# Side-chain swaps in a minibinder against a SocA domain protein

Our target was the type II toxin-antitoxin system antitoxin SocA domain-containing protein from an unclassified Pseudomonas.

Target sequence: MKNTLIEIINYIIAKHQPSKKISLSRLIKTIYLADWKESITNKKQITNIEWFFNLNGPYNSLILKESEKEKSIKITTTLTERGKKLTTLETTEEKKNHLDAETIKILDFVIEATKNKKHNDLVKLVASTYPVISSEKFHTLNLIKKAEEYKEYLDNTEAP

Starting binder, 73 residues: MSKVEKEKKKVKKFKKQIEKVKKKYKNNKKLMKALTSRLLDELEDLIAEFAQSDDYTKEDKKELAKFLKKYLK

The predicted pose of the binder on its target:
Amino acid sequence: MKNTLIEIINYIIAKHQPSKKISLSRLIKTIYLADWKESITNKKQITNIEWFFNLNGPYNSLILKESEKEKSIKITTTLTERGKKLTTLETTEEKKNHLDAETIKILDFVIEATKNKKHNDLVKLVASTYPVISSEKFHTLNLIKKAEEYKEYLDNTEAP
Amino acid sequence: MSKVEKEKKKVKKFKKQIEKVKKKYKNNKKLMKALTSRLLDELEDLIAEFAQSDDYTKEDKKELAKFLKKYLK
């Protein structure tokens, strides 16, 4: 059964602690990390989105656009005490998901691994991933190709 | 003016504005970071809109990427 981006978004929002209210930045980074984890594990992404290496890291506009179309997602944009723009997403109703077990496993792993990371630590984690350290900004990030490169990189640095 | 040159002009305006904020508020790092962060968010949105637009040719996107790498390092 084929996963949809909006089902992945809904799953992440629903699992977010301490509330079912997540920043757009954390949502994007969580999806990126899940796509990267799947790429190194199974040479595919859980989404079909194309990642772009922007000023602040991997980005894709469909995540926000799909969320804006979803009636059960409330999106709020405010300014923080420091004056930074903060966009948050929260679900207004419980939804059943149709995600396959593999996708749920990947998402749960990433959510658990990042749940206690504050914003700056999450930014650092994403910045330390092989696609980011091995790429130039303002280009597409091909995660499947990067996963192949990463395996070769690890094999060469650990060869006898 | 070509569409790519218009986008380059917009990027340059944002960078100049960021530099003005850095200079004006160099002795108030909290405020400087807040104002530059908002400008960087807007610049990121501008770049994403253009990079993911179907209205630009492949060559236009390559030209702008090269400009962005050089100008925004």

All the structures and binding outcomes that follow came from computation, and none was measured.

## Leu31Arg

Binding to the target was predicted to improve under Leu31Arg. In the starting design, Leu31 sat in the binder's second helix and had no lasting contact with the target. The arginine that replaced it only grazed the target's Arg82.

So light a touch between positively charged side chains did not explain the gain. The variant became the template, meaning the best design so far, on which the next swap was made and against which it was judged.

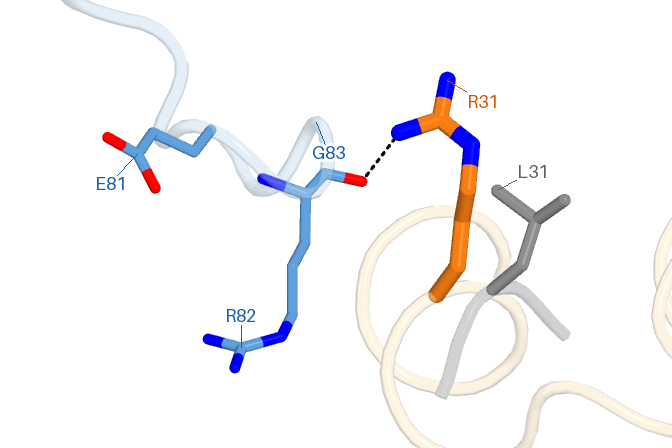
The binder's Leu31Arg swap beside target Glu81, Arg82 and Gly83, with the old side chain in gray, the new one in orange and the target's residues in blue. Throughout, dashed lines are the polar contacts of just the one model drawn; the description keeps to bonds found in a majority of the models.

## Gln52Thr

Gln52Thr came out as unfavorable for predicted binding. The binder's Gln52, farther along the second helix, had formed hydrogen bonds with the backbone and side chain of the target's Ser61. Threonine kept no consistent contact with the target.

Threonine can form hydrogen bonds too, but it is shorter than glutamine and branches close to the backbone. The likely trouble was therefore reach. The template kept its glutamine.

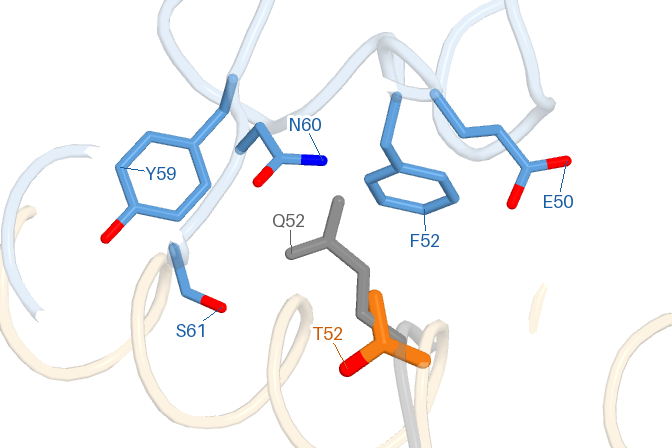
Gln52Thr on the binder, with target residues including Tyr59, Asn60 and Ser61.

## Gln52Glu

With Gln52Glu, the binder's modelled hold on the target tightened greatly. Glutamate preserved the hydrogen bonds that glutamine had made to the backbone and side chain of target Ser61, and it also settled against that residue.

Compare this with threonine. Glutamate has the length of glutamine, and its charged carboxylate is a strong acceptor for a backbone NH or a serine hydroxyl. A reasonable inference is that this site rewarded a side chain long enough to reach Ser61, and rewarded a better acceptor still more. Glu52 joined Arg31 in the template.

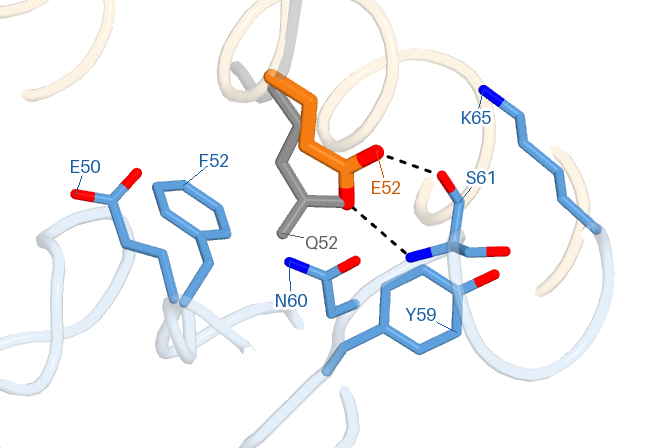
Gln52Glu on the binder, with target residues including Asn60, Ser61 and Lys65.

## Lys69Ala

For predicted binding, Lys69Ala was roughly neutral. Lys69, in the binder's third helix, had rested against the target's Glu136 and formed a salt bridge with it. Alanine gave that up and merely brushed target Phe138.

Why would losing a salt bridge cost so little? Such pairs often contribute little when water can solvate the separate charges, and that may have been the case here. Lys69 stayed in the template.

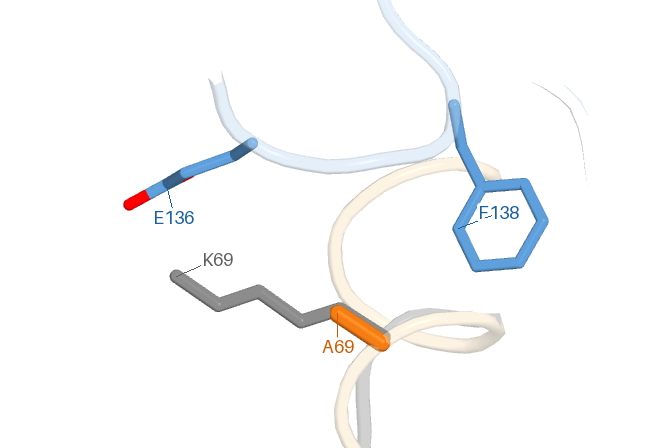
Lys69Ala on the binder, beside target Glu136 and Phe138.

## Lys30Gly

When Lys30Gly was applied, binding was expected to persist much as before. Lys30, in the binder's second helix, had lain against the target's Arg82, bringing like charges together. Glycine left only a faint contact with that arginine.

Any relief from repulsion may have been offset by lost packing, or by glycine's poor ability to support a helix. The swap was not carried forward.

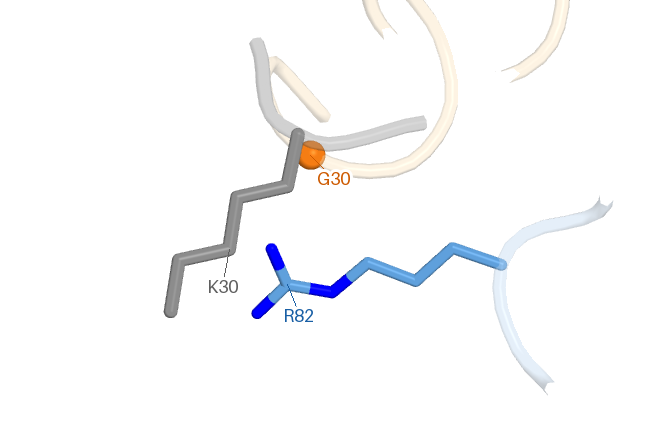
Lys30Gly on the binder, beside target Arg82.

## Asn28Asp

On this prediction, Asn28Asp made binding no different to speak of. The position lay in a binder loop, where neither asparagine nor aspartate maintained contact with the target. The swap added a negative charge with little change in shape, and the template kept Asn28.

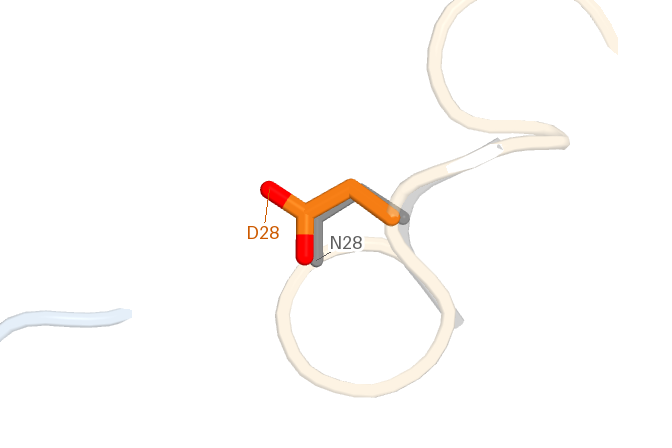
Asn28Asp on the binder, with no target residue near enough to be drawn.

## Arg38Asn

Under Arg38Asn, computed binding improved. Arg38, in the binder's second helix, had leaned on the target's Leu79 and Lys85 and formed a hydrogen bond to the backbone of Gly83. Asparagine bonded to the target backbone at both Gly83 and Lys85, and it fitted against Lys84 and Lys85. Its neighbors on the binder gained contacts as well: Ser37 formed a hydrogen bond with target Lys84, and Asp41 formed a salt bridge with the same lysine.

A short amide can both donate and accept hydrogen bonds, which suits the backbone of a strand like this one. It plausibly let the helix sit more snugly, and removing a positive charge beside the target's lysines may have helped. Asn38 entered the template.

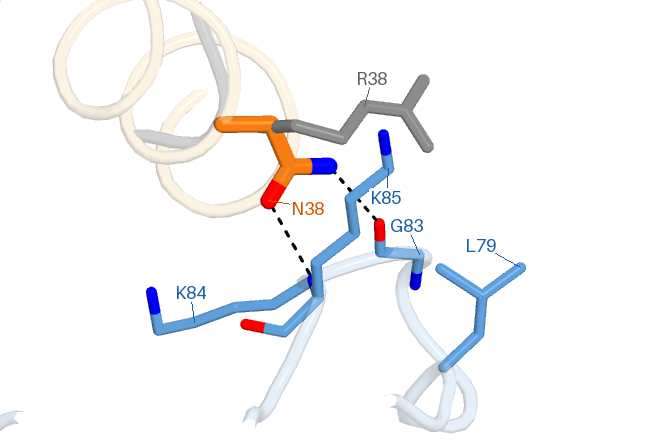
Arg38Asn on the binder, with target Leu79, Gly83, Lys84 and Lys85.

## Asp45Lys and Lys62Glu

Together, Asp45Lys and Lys62Glu were favorable for predicted binding. In the binder's second helix, Asp45 had formed a hydrogen bond with target Tyr59, whereas the new lysine only skimmed target Tyr59 and Leu64. In the third helix, Lys62 had lacked a regular partner, and the new glutamate formed a hydrogen bond with target His139. Elsewhere, the binder's Lys69 stopped packing against target Glu136.

The bond to histidine is a tempting explanation, since a carboxylate is a good partner for that ring. But the charge reversals arrived together, so we cannot credit either alone. Both went into the template.

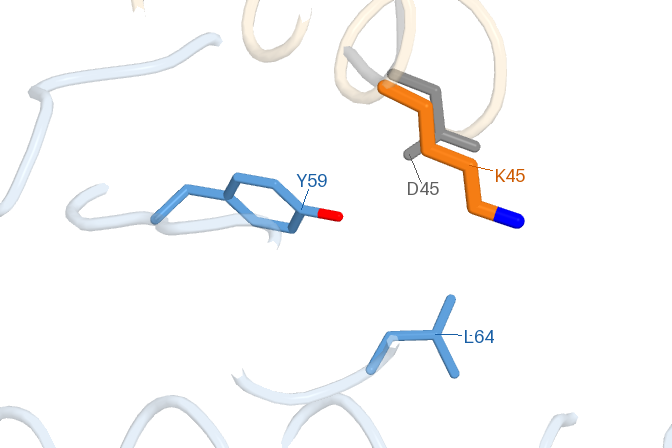
Asp45Lys on the binder, beside target Tyr59 and Leu64.

## Asn38Tyr and Glu44Leu

With Asn38Tyr and Glu44Leu, both in the second helix, the binder's predicted hold loosened. Tyrosine lay against target Thr77 and Lys85, but lacked asparagine's hydrogen bonds to the backbone of Gly83 and Lys85. Leucine retained Glu44's packing against target Asn54, Leu55, Asn56 and Tyr59, along with the bond from its own backbone to Asn54. It lost the hydrogen bonds to the backbone and side chain of Asn56.

Nearby contacts shifted too. The binder's Lys30 and Ala34 came away from target Arg82. Ala34 instead met target Leu79 and made a backbone-to-backbone hydrogen bond with Gly83, while binder Ser37 bonded to the backbone of target Lys85.

Each swap removed side-chain hydrogen bonds, and the new contacts apparently did not compensate. This variant could not show how the cost was divided, and the template kept Asn38 and Glu44.

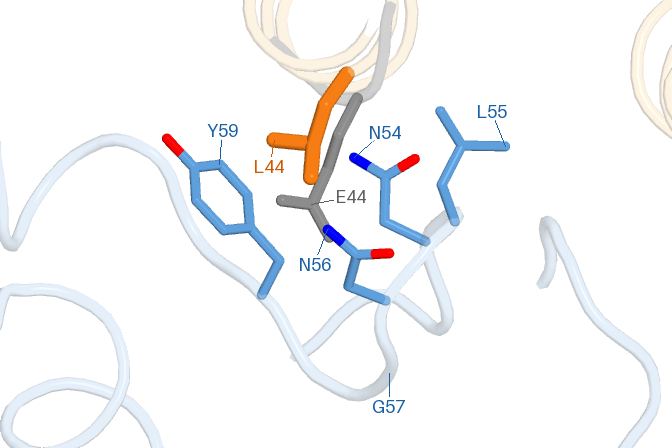
Glu44Leu on the binder, with target Asn54, Leu55, Asn56, Gly57 and Tyr59.

## Lys69Ala on the updated template

For modelled binding, Lys69Ala was again about neutral. In this template, the third-helix lysine had a salt bridge with target Glu136 and lay against Phe138. Alanine retained just a glancing contact with Phe138. The salt bridge had now looked dispensable in two backgrounds, but removing it offered no clear gain, so Lys69 remained.

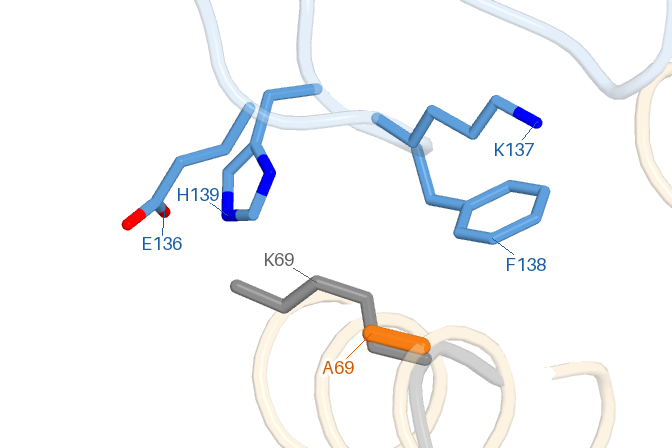
Lys69Ala on the binder, with target Glu136, Lys137, Phe138 and His139.

## Lys12Arg

When Lys12Arg was applied, binding was predicted to stay about level. This swap preserved a positive charge in the binder's first helix, where neither side chain engaged the target in a sustained way. The template was left as it was.

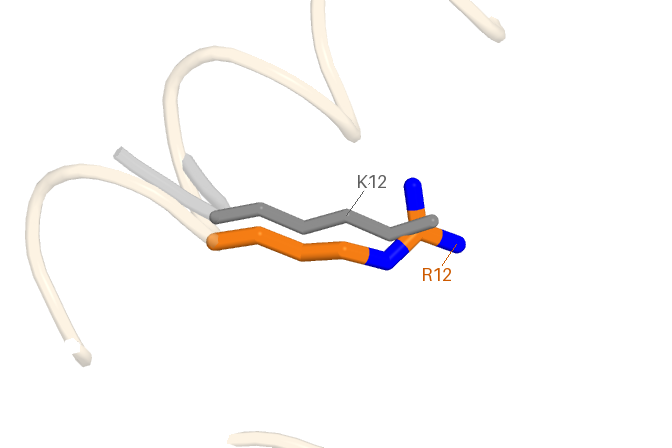
Lys12Arg on the binder, with no target residue close enough to show.

## Ala48Gly and Leu64Ile

By this prediction, Ala48Gly with Leu64Ile made little difference to binding. Ala48, in the binder's second helix, had rested on target Tyr59, and glycine only brushed Tyr59 and Asn54. The binder's own Leu64, in its third helix, had no persistent target contact, and neither did isoleucine.

The small contact from alanine's methyl group thus seemed expendable, at least in this pairing. Neither swap was kept.

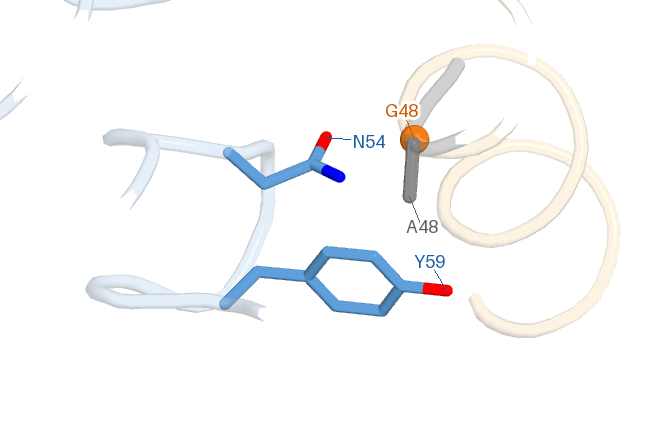
Ala48Gly on the binder, beside target Asn54 and Tyr59.

## Phe50Met

Predicted binding was essentially preserved under Phe50Met. Although the position belonged to the binder's second helix, neither the aromatic ring nor the more flexible methionine held a contact with the target. The binder's Glu44 lost its packing against target Leu55, with no evident penalty. Phe50 stayed.

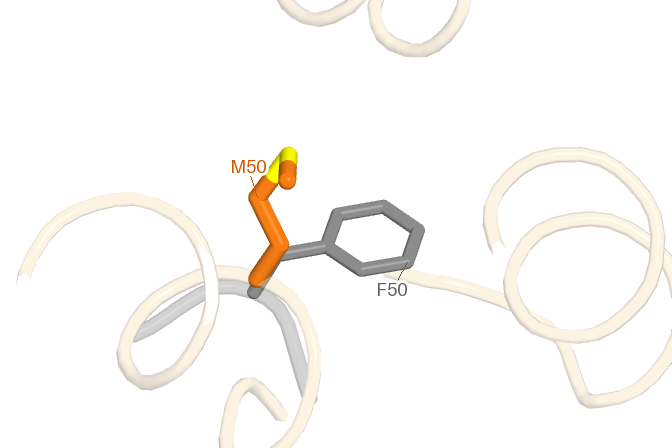
Phe50Met on the binder, with no target residue within drawing range.

## Lys30Gly on the updated template

Lys30Gly had no appreciable effect on computed binding. As before, the binder's lysine had pressed against the like-charged target Arg82, and glycine scarcely reached it. The swaps adopted in the meantime had not made this contact decisive, and the template retained Lys30.

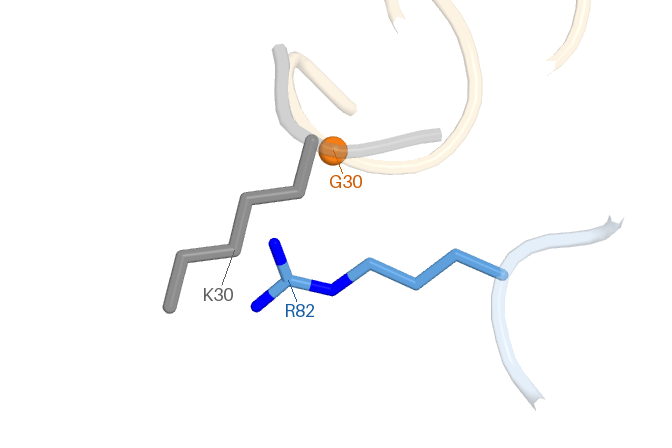
Lys30Gly on the binder, shown with target Arg82.

## Leu40Met

With Leu40Met, the binder's modelled hold was about unchanged. Leu40, in the second helix, had made only slight contact with target Leu55, while methionine packed against it.

A longer, flexible hydrophobic side chain is a sensible partner for leucine, but the added contact brought no clear benefit. Perhaps the cost of ordering methionine cancelled the gain. The swap was left out.

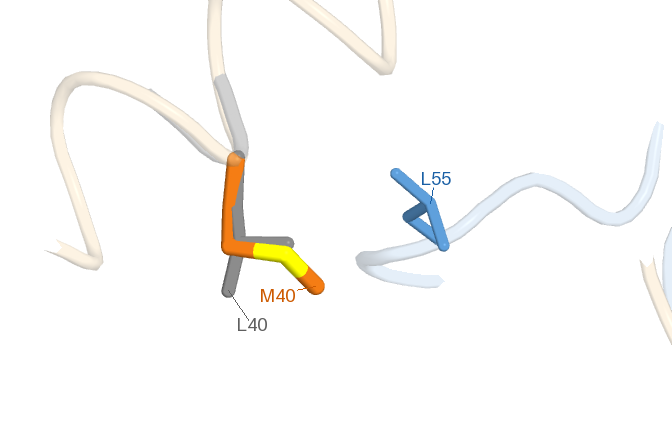
Leu40Met on the binder, beside target Leu55.

## Asn28Asp on the updated template

For predicted binding, Asn28Asp was once more close to neutral. This binder loop position still had no regular partner on the target, whether it carried an amide or a carboxylate. Asn28 remained in the template.

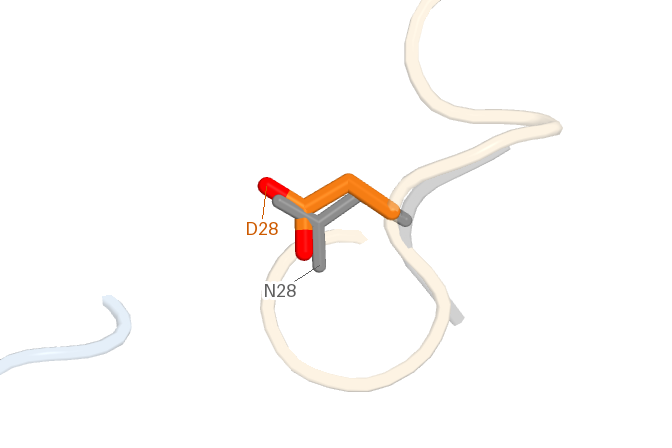
Asn28Asp on the binder, with no target residue close enough to appear.

## Thr57Ser

When Thr57Ser was applied, binding was expected to carry on largely unchanged. The swap removed a methyl group from a binder loop while keeping the hydroxyl. Neither residue had a stable contact with the target, and the template kept Thr57.

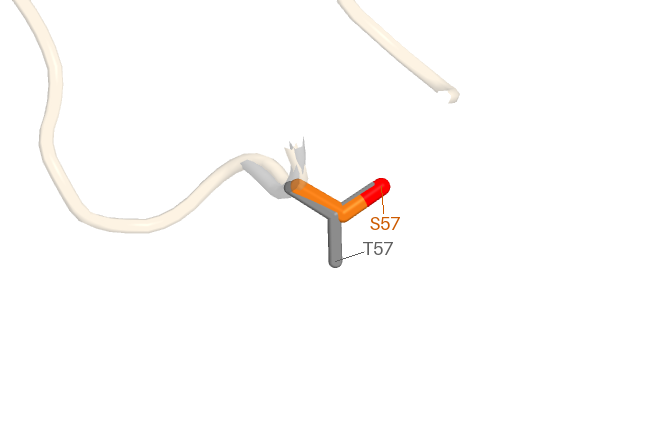
Thr57Ser on the binder, with no target residue near enough to include.

## Asn38Ala

On this prediction, Asn38Ala made binding weaker. The binder's asparagine had bonded to the backbone of target Gly83 and Lys85 and nestled against Lys84 and Lys85. Alanine only grazed Gly83 and Lys85. The loss spread along the second helix: binder Ser37 lost its hydrogen bond and packing with target Lys84, and binder Asp41 lost its salt bridge to that lysine.

Alanine is uncharged, like asparagine, and favors helices, so simply being small and neutral was evidently not enough. With arginine also faring worse, and tyrosine doing so in a paired swap, the likeliest reading is that the short amide fitted the target strand and helped position its neighbors. The template kept Asn38.

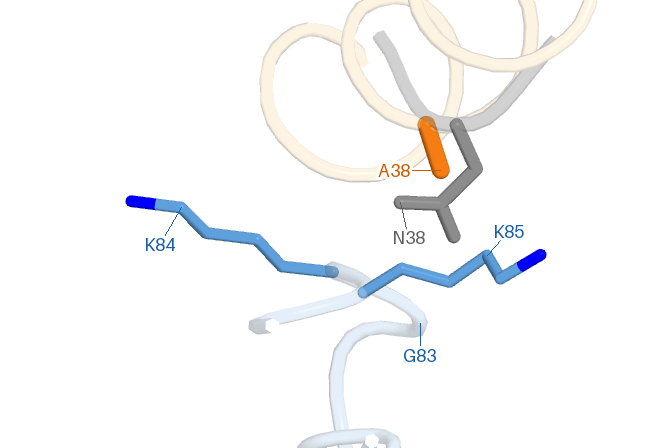
Asn38Ala on the binder, with target Gly83, Lys84 and Lys85.

## Leu31Arg, Arg38Asn, Asp45Lys, Gln52Glu and Lys62Glu together

The best design overall was the template carrying these five swaps. It was predicted to bind far better than the starting design, and its interface was modelled with confidence.

Final sequence: MSKVEKEKKKVKKFKKQIEKVKKKYKNNKKRMKALTSNLLDELEKLIAEFAESDDYTKEDKEELAKFLKKYLK

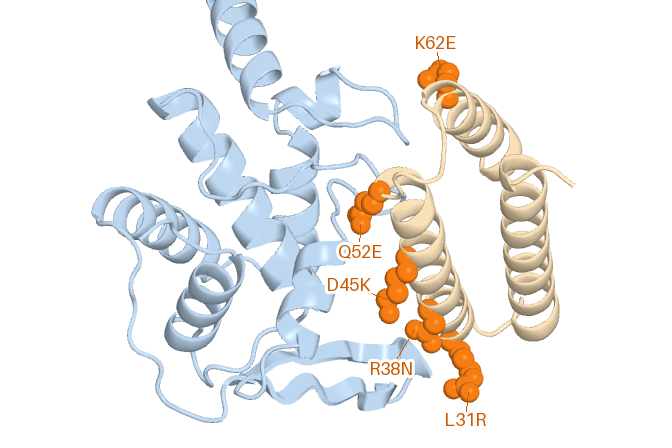
The whole final complex, with the target in pale blue, the binder in pale orange and the side chains that differ from the start as orange spheres.

So what did this target want from a binder? The predictions favored polar side chains of suitable length along the second helix, placed to bond with the target's backbone. The clearest cases were glutamate at binder position 52, reaching target Ser61, and asparagine at 38, meeting target Gly83 and Lys85 while binder Ser37 and Asp41 engaged target Lys84. The binder's Glu44, bonded to target Asn56, fitted that pattern, although it was only changed in a pair.

Hydrophobic contacts accompanied those bonds. Binder Leu43, Ile47 and Ala51 covered target Phe52 and Leu55 between them, and binder Ile47, Ala65 and Leu68 met target Phe138, but none of these positions was varied. The predictions also favored binder Arg31, for unclear reasons, and Lys45 together with Glu62, the latter bonding to target His139.

They argued against shortening binder position 52 to threonine, placing arginine or alanine at 38, or combining tyrosine at 38 with leucine at 44. They were largely indifferent to trimming binder Lys30 or Lys69, to extra packing at position 40 and to conservative swaps away from the interface. Above all, they favored keeping a long acceptor at 52 and a short amide at 38.